# Reshaping a nanobody interface against V-type proton ATPase subunit F 1

The starting design is a 120-residue nanobody that lies across helices, a strand and loops of its target, V-type proton ATPase subunit F 1 from Drosophila melanogaster. Every structure and every change in binding described here is a computational prediction, not an experimental observation.

Target sequence: MALHSAIKGKLISVIGDEDTCVGFLLGGVGEINKNRHPNFMVVDKNTAVSELEDCFKRFLKRDDIDIILINQNCAELIRHVIDAHTSPVPAVLEIPSKDHPYDASKDSILRRARGMFNPEDLVR

Starting nanobody sequence: EVQLVESGGGVVQPGGSLRLSCAASGFTLSKQTSYWYRQAAGIERELIAAIIRSGKIRYVDSVKGRFTISRDNSENTMYLQMNSLRAEDTGLYYCATLIKPPGGYSFLYWGQGTLVTVSS

Predicted starting complex, target first:
């Protein structure tokens, strides 16, 4: 059983507004159980930027998270931390929200991955 | 102390109905986002319904039109009415609530689960 637990898939985490987080959870993104901290963070108008930054850094350090999805408007608040993260894992993917359309010119992955494909292809 | 206790599970024939309850203590249920999850044998827990702090309700597609989440604030209890049950609805049903203590980080608090078996 320990080997089976070690083989379990890596998580995709989500940082964003409540609709974004619930939507991904309903779509089966990630695994949540009693023995793990949530792989998502709900950001609202009362969330301090320091809380957002701390949570993002914790997700970067978790060995069970391979992908972090983050609303672009949240990513803008912690751009310096995202830009400092140059390791390929976990991957950091910026996503739109209902109220904040995606802006490819601000995407840190596009700035690094020059010419591979348009960010619009990632958002579709 | 934060506690969630599920009840109402049982054995039912396909097409039948069950009503699950999630009694909360140690916090006010209506001020939090709360969830129903289920877990079939050998499969990870899946979110099936949510009631958000704003009152907005969301369901996974496979239960839309068959399951209804609700809550009774005077009893501090959340419910899941399950109609038109199918064999694939068999599993452990958990309620969960996301709570951020003052000065702390949010945690997802879970009940112990209640078993629903749909079989002929």
């Amino acid at each position: 059983m320990a080997l089976h637990s070690a083989i379990k898939g890596k998580l995709i985490s989500v940082i964003g507004d409540e609709d974004t987080c619930v939507g991904f959870l309903l779509g089966g993104v990630g695994e949540i159980n009693k023995n793990r901290h949530p792989n998502f963070m709900v950001v609202d108008k009362n969330t301090a930027v320091s809380e957002l930054e701390d949570c993002f850094k914790r997700f970067l350090k978790r060995d069970d998270i391979d992908i972090i999805l983050i609303n672009q408007n949240c990513a803008e608040l912690i751009r310096h931390v995202i830009d400092a993260h140059t390791s390929p894992v976990p991957a950091v993917l910026e996503i739109p929200s209902k109220d904040h359309p995606y802006d490819a010119s601000k995407d840190s992955i596009l700035r690094r991955a020059r010419g591979m494909f348009n960010p619009e292809d990632l958002v579709r | 102390e934060v506690q969630l206790v599920e009840s109402g599970g049982g054995v039912v024939q396909p097409g039948g109905s069950l009503r699950l309850s999630c009694a909360a203590s140690g916090f006010t249920l209506s001020k939090q986002t709360s969830y129903w999850y289920r877990q079939a044998a050998g499969i990870e827990r899946e979110l099936i319904a949510a009631i958000i702090r704003s009152g907005k309700i969301r369901y996974v597609d496979s239960v839309k039109g068959r399951f209804t989440i609700s809550r009774d604030n005077s009893e501090n209890t959340m419910y899941l009415q399950m109609n038109s049950l199918r064999a694939e609805d068999t599993g452990l049903y958990y309620c969960a609530t996301l709570i951020k203590p003052p000065g702390g980080y949010s945690f997802l608090y879970w009940g112990q689960g209640t078993l629903v078996t749909v079989s002929s």

Residues are numbered sequentially along each chain, without an antibody numbering scheme.

The nanobody's CDR1 and CDR2 face an acidic patch. Binder T33 hydrogen-bonds to target E18, binder R53 forms salt bridges with target E18 and D44, and binder K56 and R58 pair with target D19. Alongside, binder L47, I52 and R58 cover a hydrophobic helical surface made of target V22, L25 and L26.

In CDR3, binder L98 rests on target F40, K100 pairs with target E51, Y105 lies against target R58, and F107 meets target H37. Binder L108 and the framework residue W110 reach the target loop around I32.

## The charged contacts and the helical surface

The design T33N+K100N ranks lower than the starting nanobody, which serves as the reference until another design outranks it. The swaps alter the hydrogen-bond partner of target E18 and remove the positive charge facing target E51. Asparagine can hydrogen-bond, but it is neutral and much shorter than lysine. The new complex cannot be placed reliably, so its contacts are unknown and either swap could be responsible.

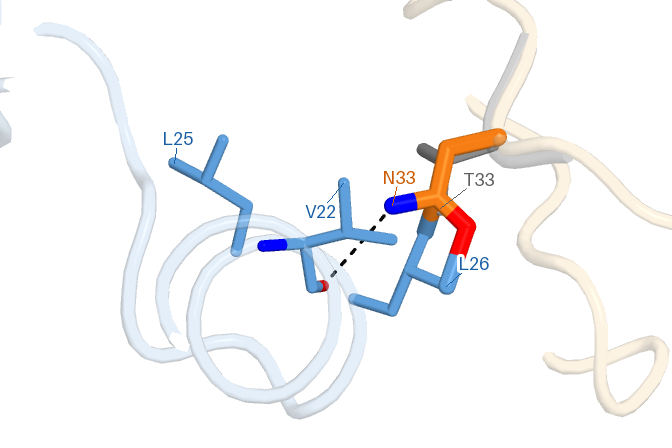
Binder T33N near target V22, L25 and L26, with the old binder laid onto the new pose, the old side chain gray, the new one orange and target residues blue. In every panel, a dashed line is a polar contact in that particular model; the discussion ignores those that don't recur across predictions.

With R53K+R58M, predicted binding is weaker. Lysine keeps the charge at binder position 53 but lacks the broad guanidinium group that bridges target E18 and D44. Methionine at 58 could still cover target V22 and L26, but cannot form a salt bridge with D19. The pose is uncertain, and the effects of the swaps cannot be separated.

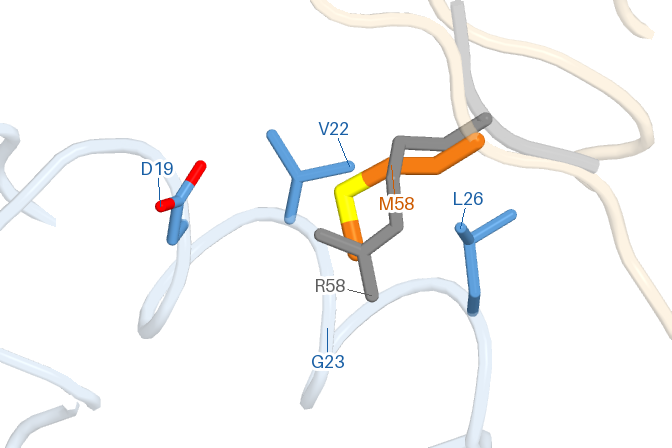
Binder R58M with target D19, V22, G23 and L26.

Y59M leaves the ranking about where it was. Tyrosine and methionine both only graze target L26, which suggests that this CDR2 position contributes little. Elsewhere, binder Y35 gains contact with target L25, and binder Y37 and R45 meet target I32 as binder L108 leaves it. The swap is not kept.

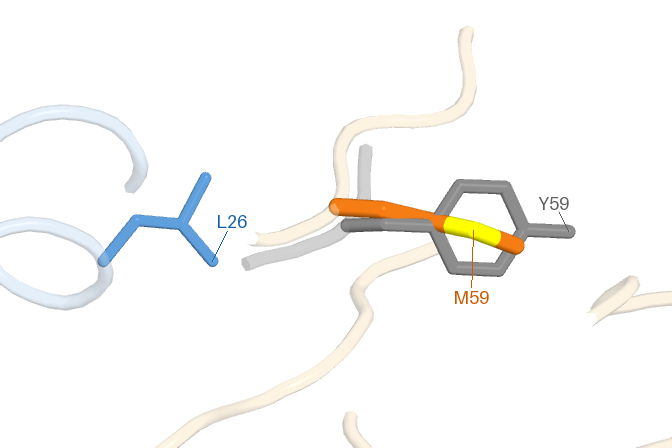
Binder Y59M beside target L26.

T33I+R53T is expected to hurt. Isoleucine removes the hydroxyl that bonds to target E18, while threonine at 53 removes the charge that pairs with target E18 and D44. Changing both partners of E18 may leave this part of the reference poorly anchored, although there is no dependable pose to confirm it.

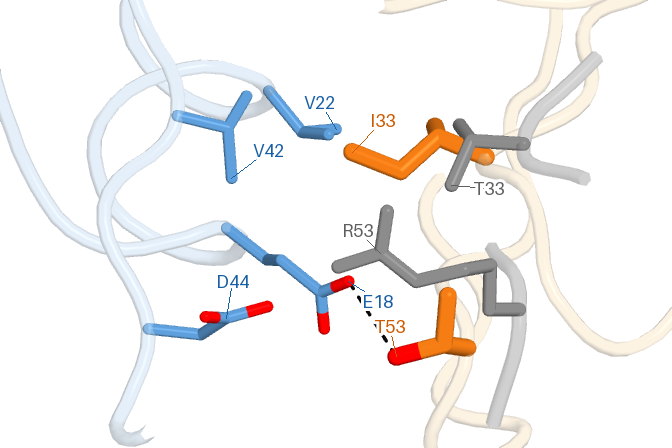
Binder R53T and T33I with target E18, V22, V42 and D44.

The design A50M+I52R ranks below the reference. Binder A50 starts at the fringe of target V22, and I52 sits against target E18 and V22. Both replacements are longer, and arginine brings a charge to a partly hydrophobic spot. Crowding is a plausible cause, but the new arrangement is unresolved.

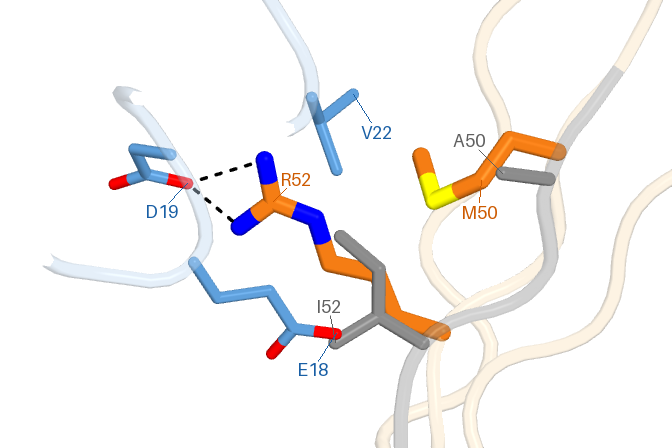
Binder I52R and A50M with target E18, D19 and V22.

For T33I+I52L+R58M, predicted binding weakens. The design gives up the hydrogen bond from binder T33 to target E18 and the polar bonds from binder R58 to target D19, while reshaping the side chain at 52. The combined loss of polar contacts may be too much for this reference, but no trustworthy pose shows what takes their place.

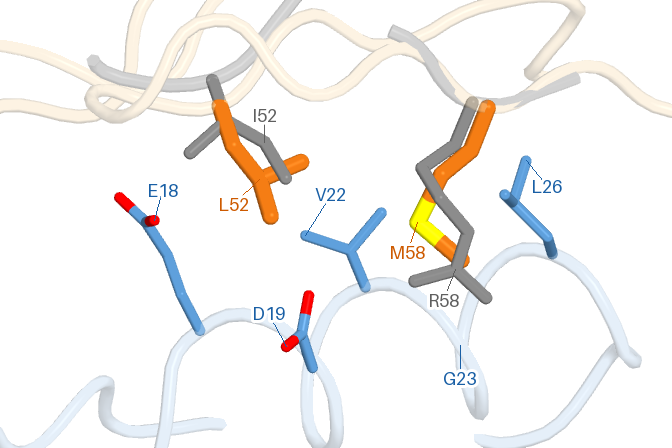
Binder R58M and I52L with target E18, D19, V22, G23 and L26.

R58M+L108M ranks about level with the reference. Binder M58 keeps the packing on target V22 and L26 but loses the salt bridge and backbone hydrogen bond to D19. Binder M108 holds target I32 and also reaches F40. Among other shifts, binder E44 gains a hydrogen bond to target H4, and binder F107 leaves target H37. Either the bonds from position 58 to D19 are dispensable or the gains offset their loss. Neither swap is carried forward.

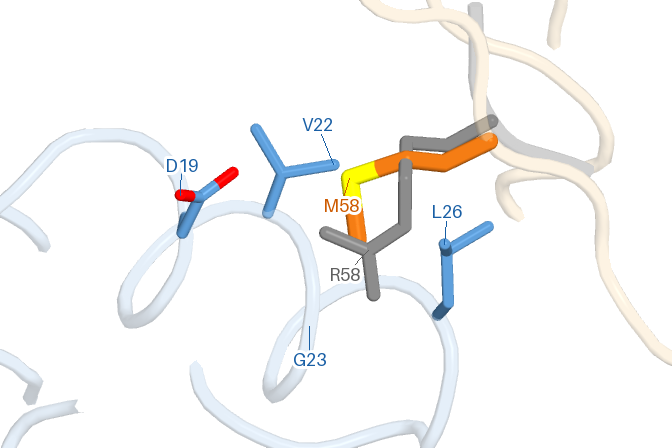
Binder R58M shown against target D19, V22, G23 and L26.

Combining T33I+R58M+Y105R lowers the ranking. Besides removing polar contacts with target E18 and D19, it replaces the tyrosine lying against the target's own R58 with another arginine. Repulsion between those positive charges could contribute, though the modelled placement is too doubtful to say.

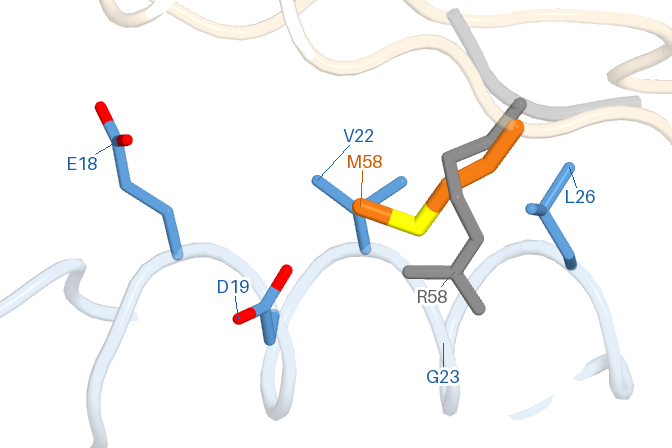
Binder R58M with target E18, D19, V22, G23 and L26.

On its own, K56Q is expected to hurt. Binder K56 forms a salt bridge with target D19 while sitting near the like charge of target K98. Neutral glutamine removes both the attraction and the repulsion. Its position is not reliably predicted, but the result suggests that the attraction matters more.

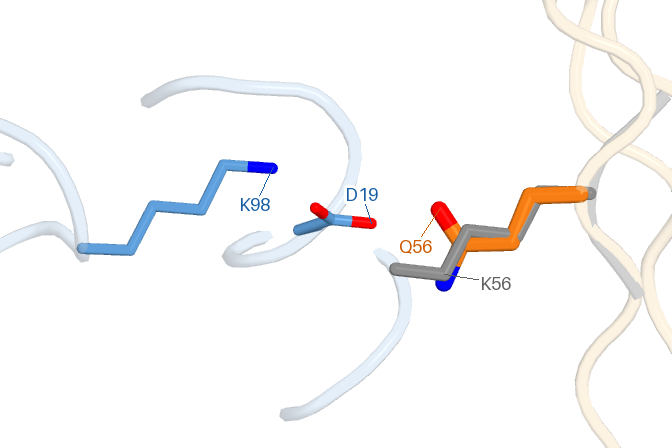
Binder K56Q with target D19 and K98.

## CDR3 and CDR2 around the target strand

F107N ranks slightly higher. Binder F107 lies against target H37, whereas the smaller asparagine only brushes target R36 and P38. Meanwhile, binder L98 gains contact with target V42, and L108 with target F40. Removing the ring may let CDR3 settle against the strand, so the small benefit could come through its neighbours. This design becomes the reference.

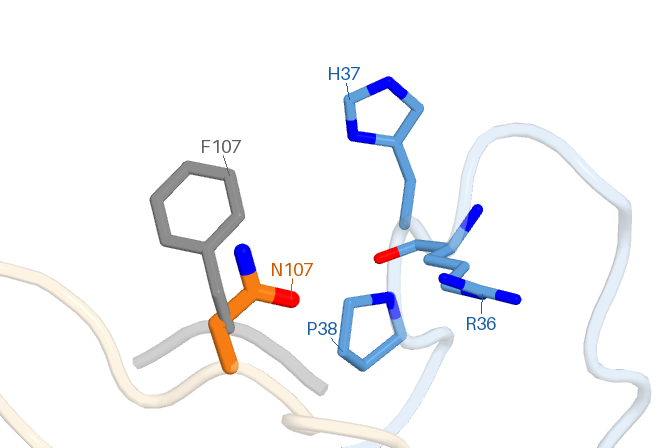
Binder F107N with target R36, H37 and P38.

Predicted binding is weaker with L98D. In the reference, binder L98 covers target F40 and V42, a nonpolar surface that suits leucine. Aspartate would have to shed water there without a compensating partner in either side chain. That is a likely explanation, though no firm pose emerges for this design.

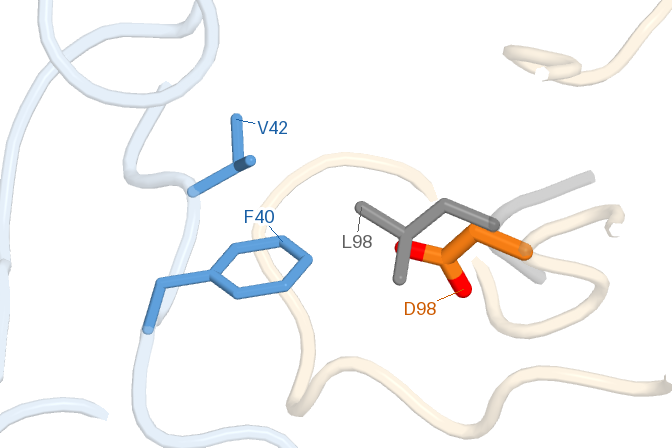
Binder L98D with target F40 and V42.

K56N+Y105K ranks far lower. Asparagine removes the salt bridge from binder position 56 to target D19, as glutamine does. Lysine at 105 trades an aromatic surface for a positive charge beside target R58. Both changes are plausible liabilities, but the complex is poorly defined and their shares of the large drop are unknown.

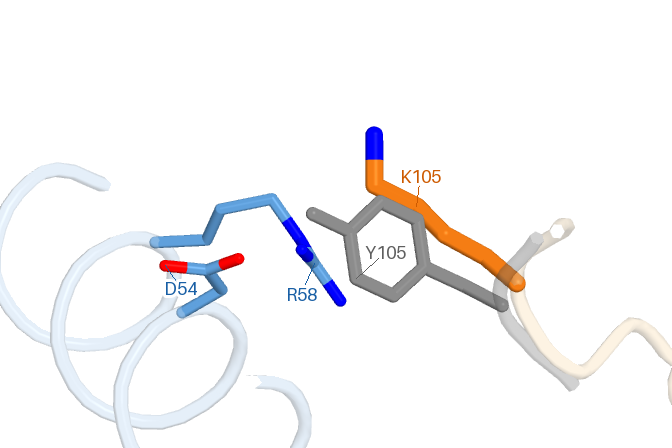
Binder Y105K with target D54 and R58.

R53N+N107T makes little difference to predicted binding. Binder N53 loses the salt bridges to target E18 and D44 and scarcely reaches E18. Binder T107 skims target P38, and L108 loses its contact with target F40. The even result suggests that the arginine at 53 is less important than its salt bridges imply, perhaps because exposed ion pairs compete with water. The reference still carries only F107N.

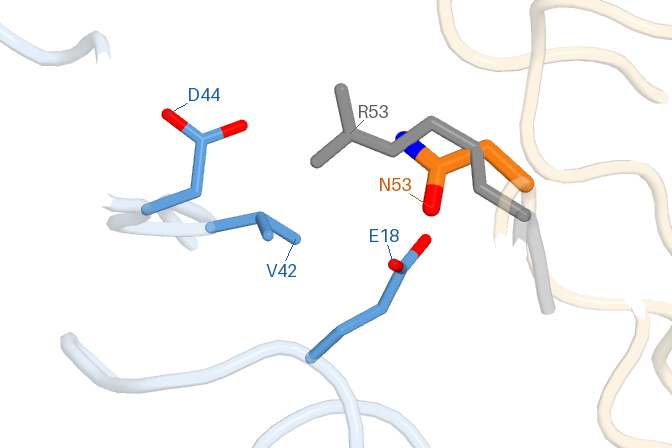
Binder R53N with target E18, V42 and D44.

With R53T+S106Q+N107V, predicted binding is stronger. Binder T53 fits against target E18, replacing the salt bridges with hydrogen bonds, including one involving the backbone. Where binder S106 hardly meets target P38, the longer Q106 lies on target V42 and hydrogen-bonds to its backbone. Binder V107 has no steady partner. Binder A50 also takes over from I52 on target V22, and L108 leaves target F40.

The new hold on the strand may explain why R53T fares better here than in T33I+R53T, but no design isolates it. All three swaps enter the reference.

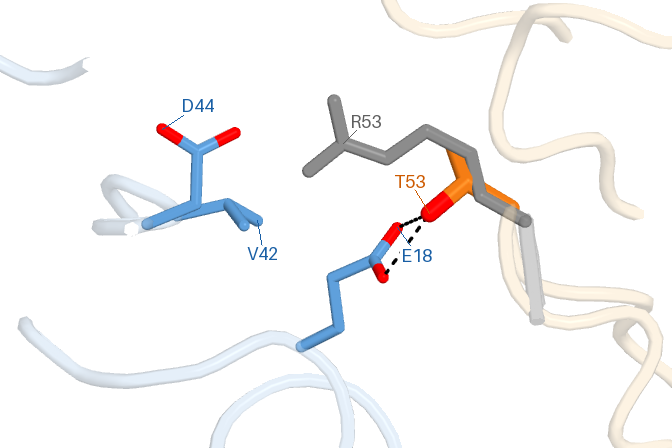
Binder R53T with target E18, V42 and D44.

## Packing around target E18, V22 and V42

The design S54Y+R58I+L98I ranks far below the reference. It puts a bulky ring where binder S54 just reaches target E18, and removes the binder arginine that pairs with target D19 and spans V22 and L26. It also moves the branch point of the leucine covering target F40 and V42. Any of these could spoil the fit, and without a credible pose the contacts cannot identify which.

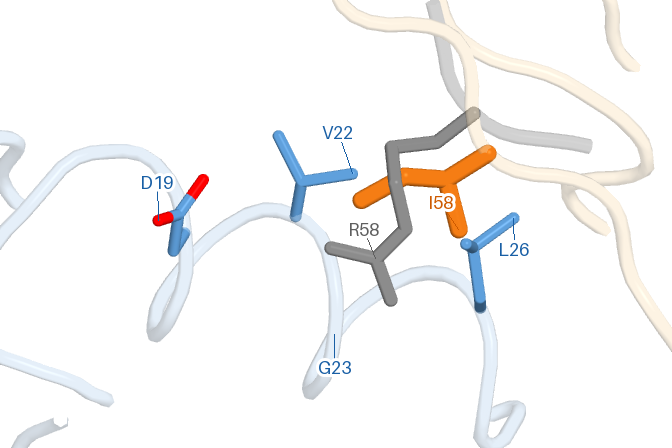
Binder R58I with target D19, V22, G23 and L26.

T33I+I52L is expected to help. Binder I33 exchanges the hydrogen bond to target E18 for hydrophobic contact with target V42. Binder L52 spreads across target E18, D19 and V22, where isoleucine in the reference meets only E18. Binder S54 gains a backbone hydrogen bond to target E18, while A50 and T53 lose their packing on target V22 and E18, respectively. Both swaps are kept.

The same pair ranks lower when added to the starting nanobody together with R58M. Here binder R58 remains, and T53 and Q106 supply hydrogen bonds, which may free position 33 to become hydrophobic. A swap's value can depend on the residues already around it.

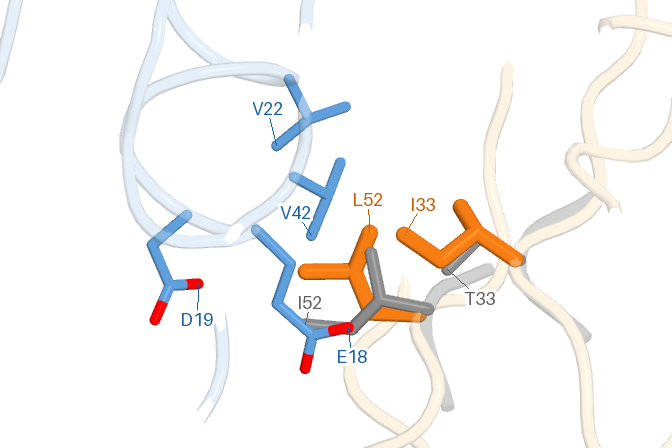
Binder I52L and T33I with target E18, D19, V22 and V42.

Y35A+S54H ranks lower. Binder Y35 rests on target L25, a contact that alanine does not maintain. Binder H54 hydrogen-bonds to target D19 in place of the serine's backbone bond to E18. Binder I33 and T53 gain packing on target E18, and L108 on target I32, but both I33 and Q106 lose their packing on target V42. Poorer coverage of L25 and V42 probably outweighs the gains, and the swaps are dropped.

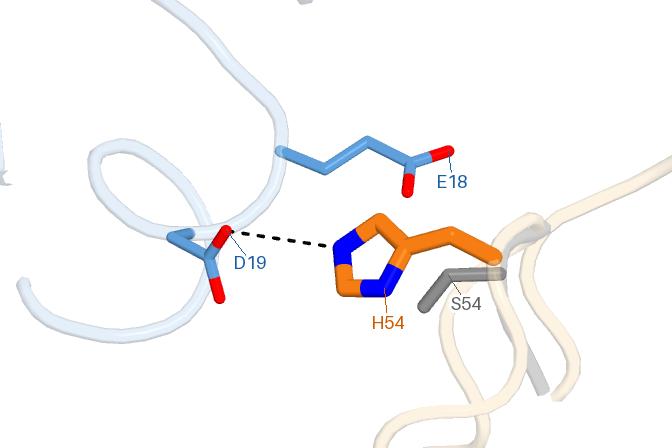
Binder S54H with target E18 and D19.

## The whole interface

The best design carries T33I+I52L+R53T+S106Q+F107V relative to the starting nanobody. It ranks far higher than the start, and its interface is predicted with moderate confidence.

Final nanobody sequence: EVQLVESGGGVVQPGGSLRLSCAASGFTLSKQISYWYRQAAGIERELIAAILTSGKIRYVDSVKGRFTISRDNSENTMYLQMNSLRAEDTGLYYCATLIKPPGGYQVLYWGQGTLVTVSS

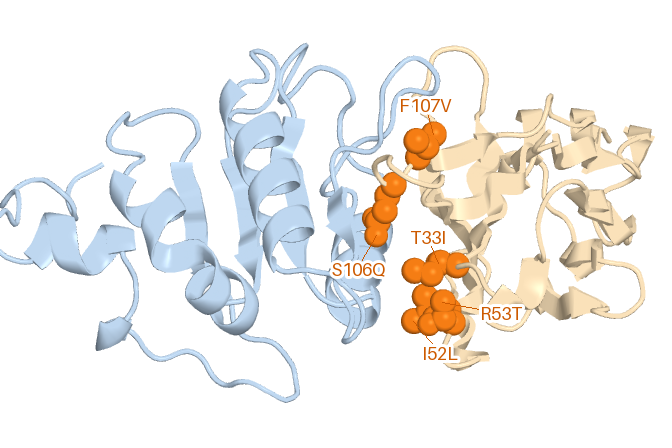
The whole final complex, with the target pale blue, the binder pale orange and the side chains that differ from the start shown as orange spheres.

The predictions favor a binder that covers the target's hydrophobic helix and strand surfaces. Binder Y35, L47, L52 and the long side chain of R58 lie over target V22, L25 and L26, while binder L98 and I33 cover the strand at F40 and V42. Glutamine at binder position 106 adds a hydrogen bond to that strand's backbone, and the framework aromatics Y37 and W110 rest on target I32.

At the acidic patch, they favor a positive charge at binder position 56, facing target D19. Target E18 can be served by small hydrogen-bonding residues at 53 and 54, and binder position 107 needs no aromatic ring. Support for I33, L52, T53 and Q106 comes from combinations, so they are best treated as a set.

The predictions most directly disfavor neutralizing binder K56 or placing an acid at 98. Combined swaps also argue, less directly, against a positive charge at 105 opposite target R58, long side chains at both 50 and 52, bulky rings at 54, and trimming away Y35.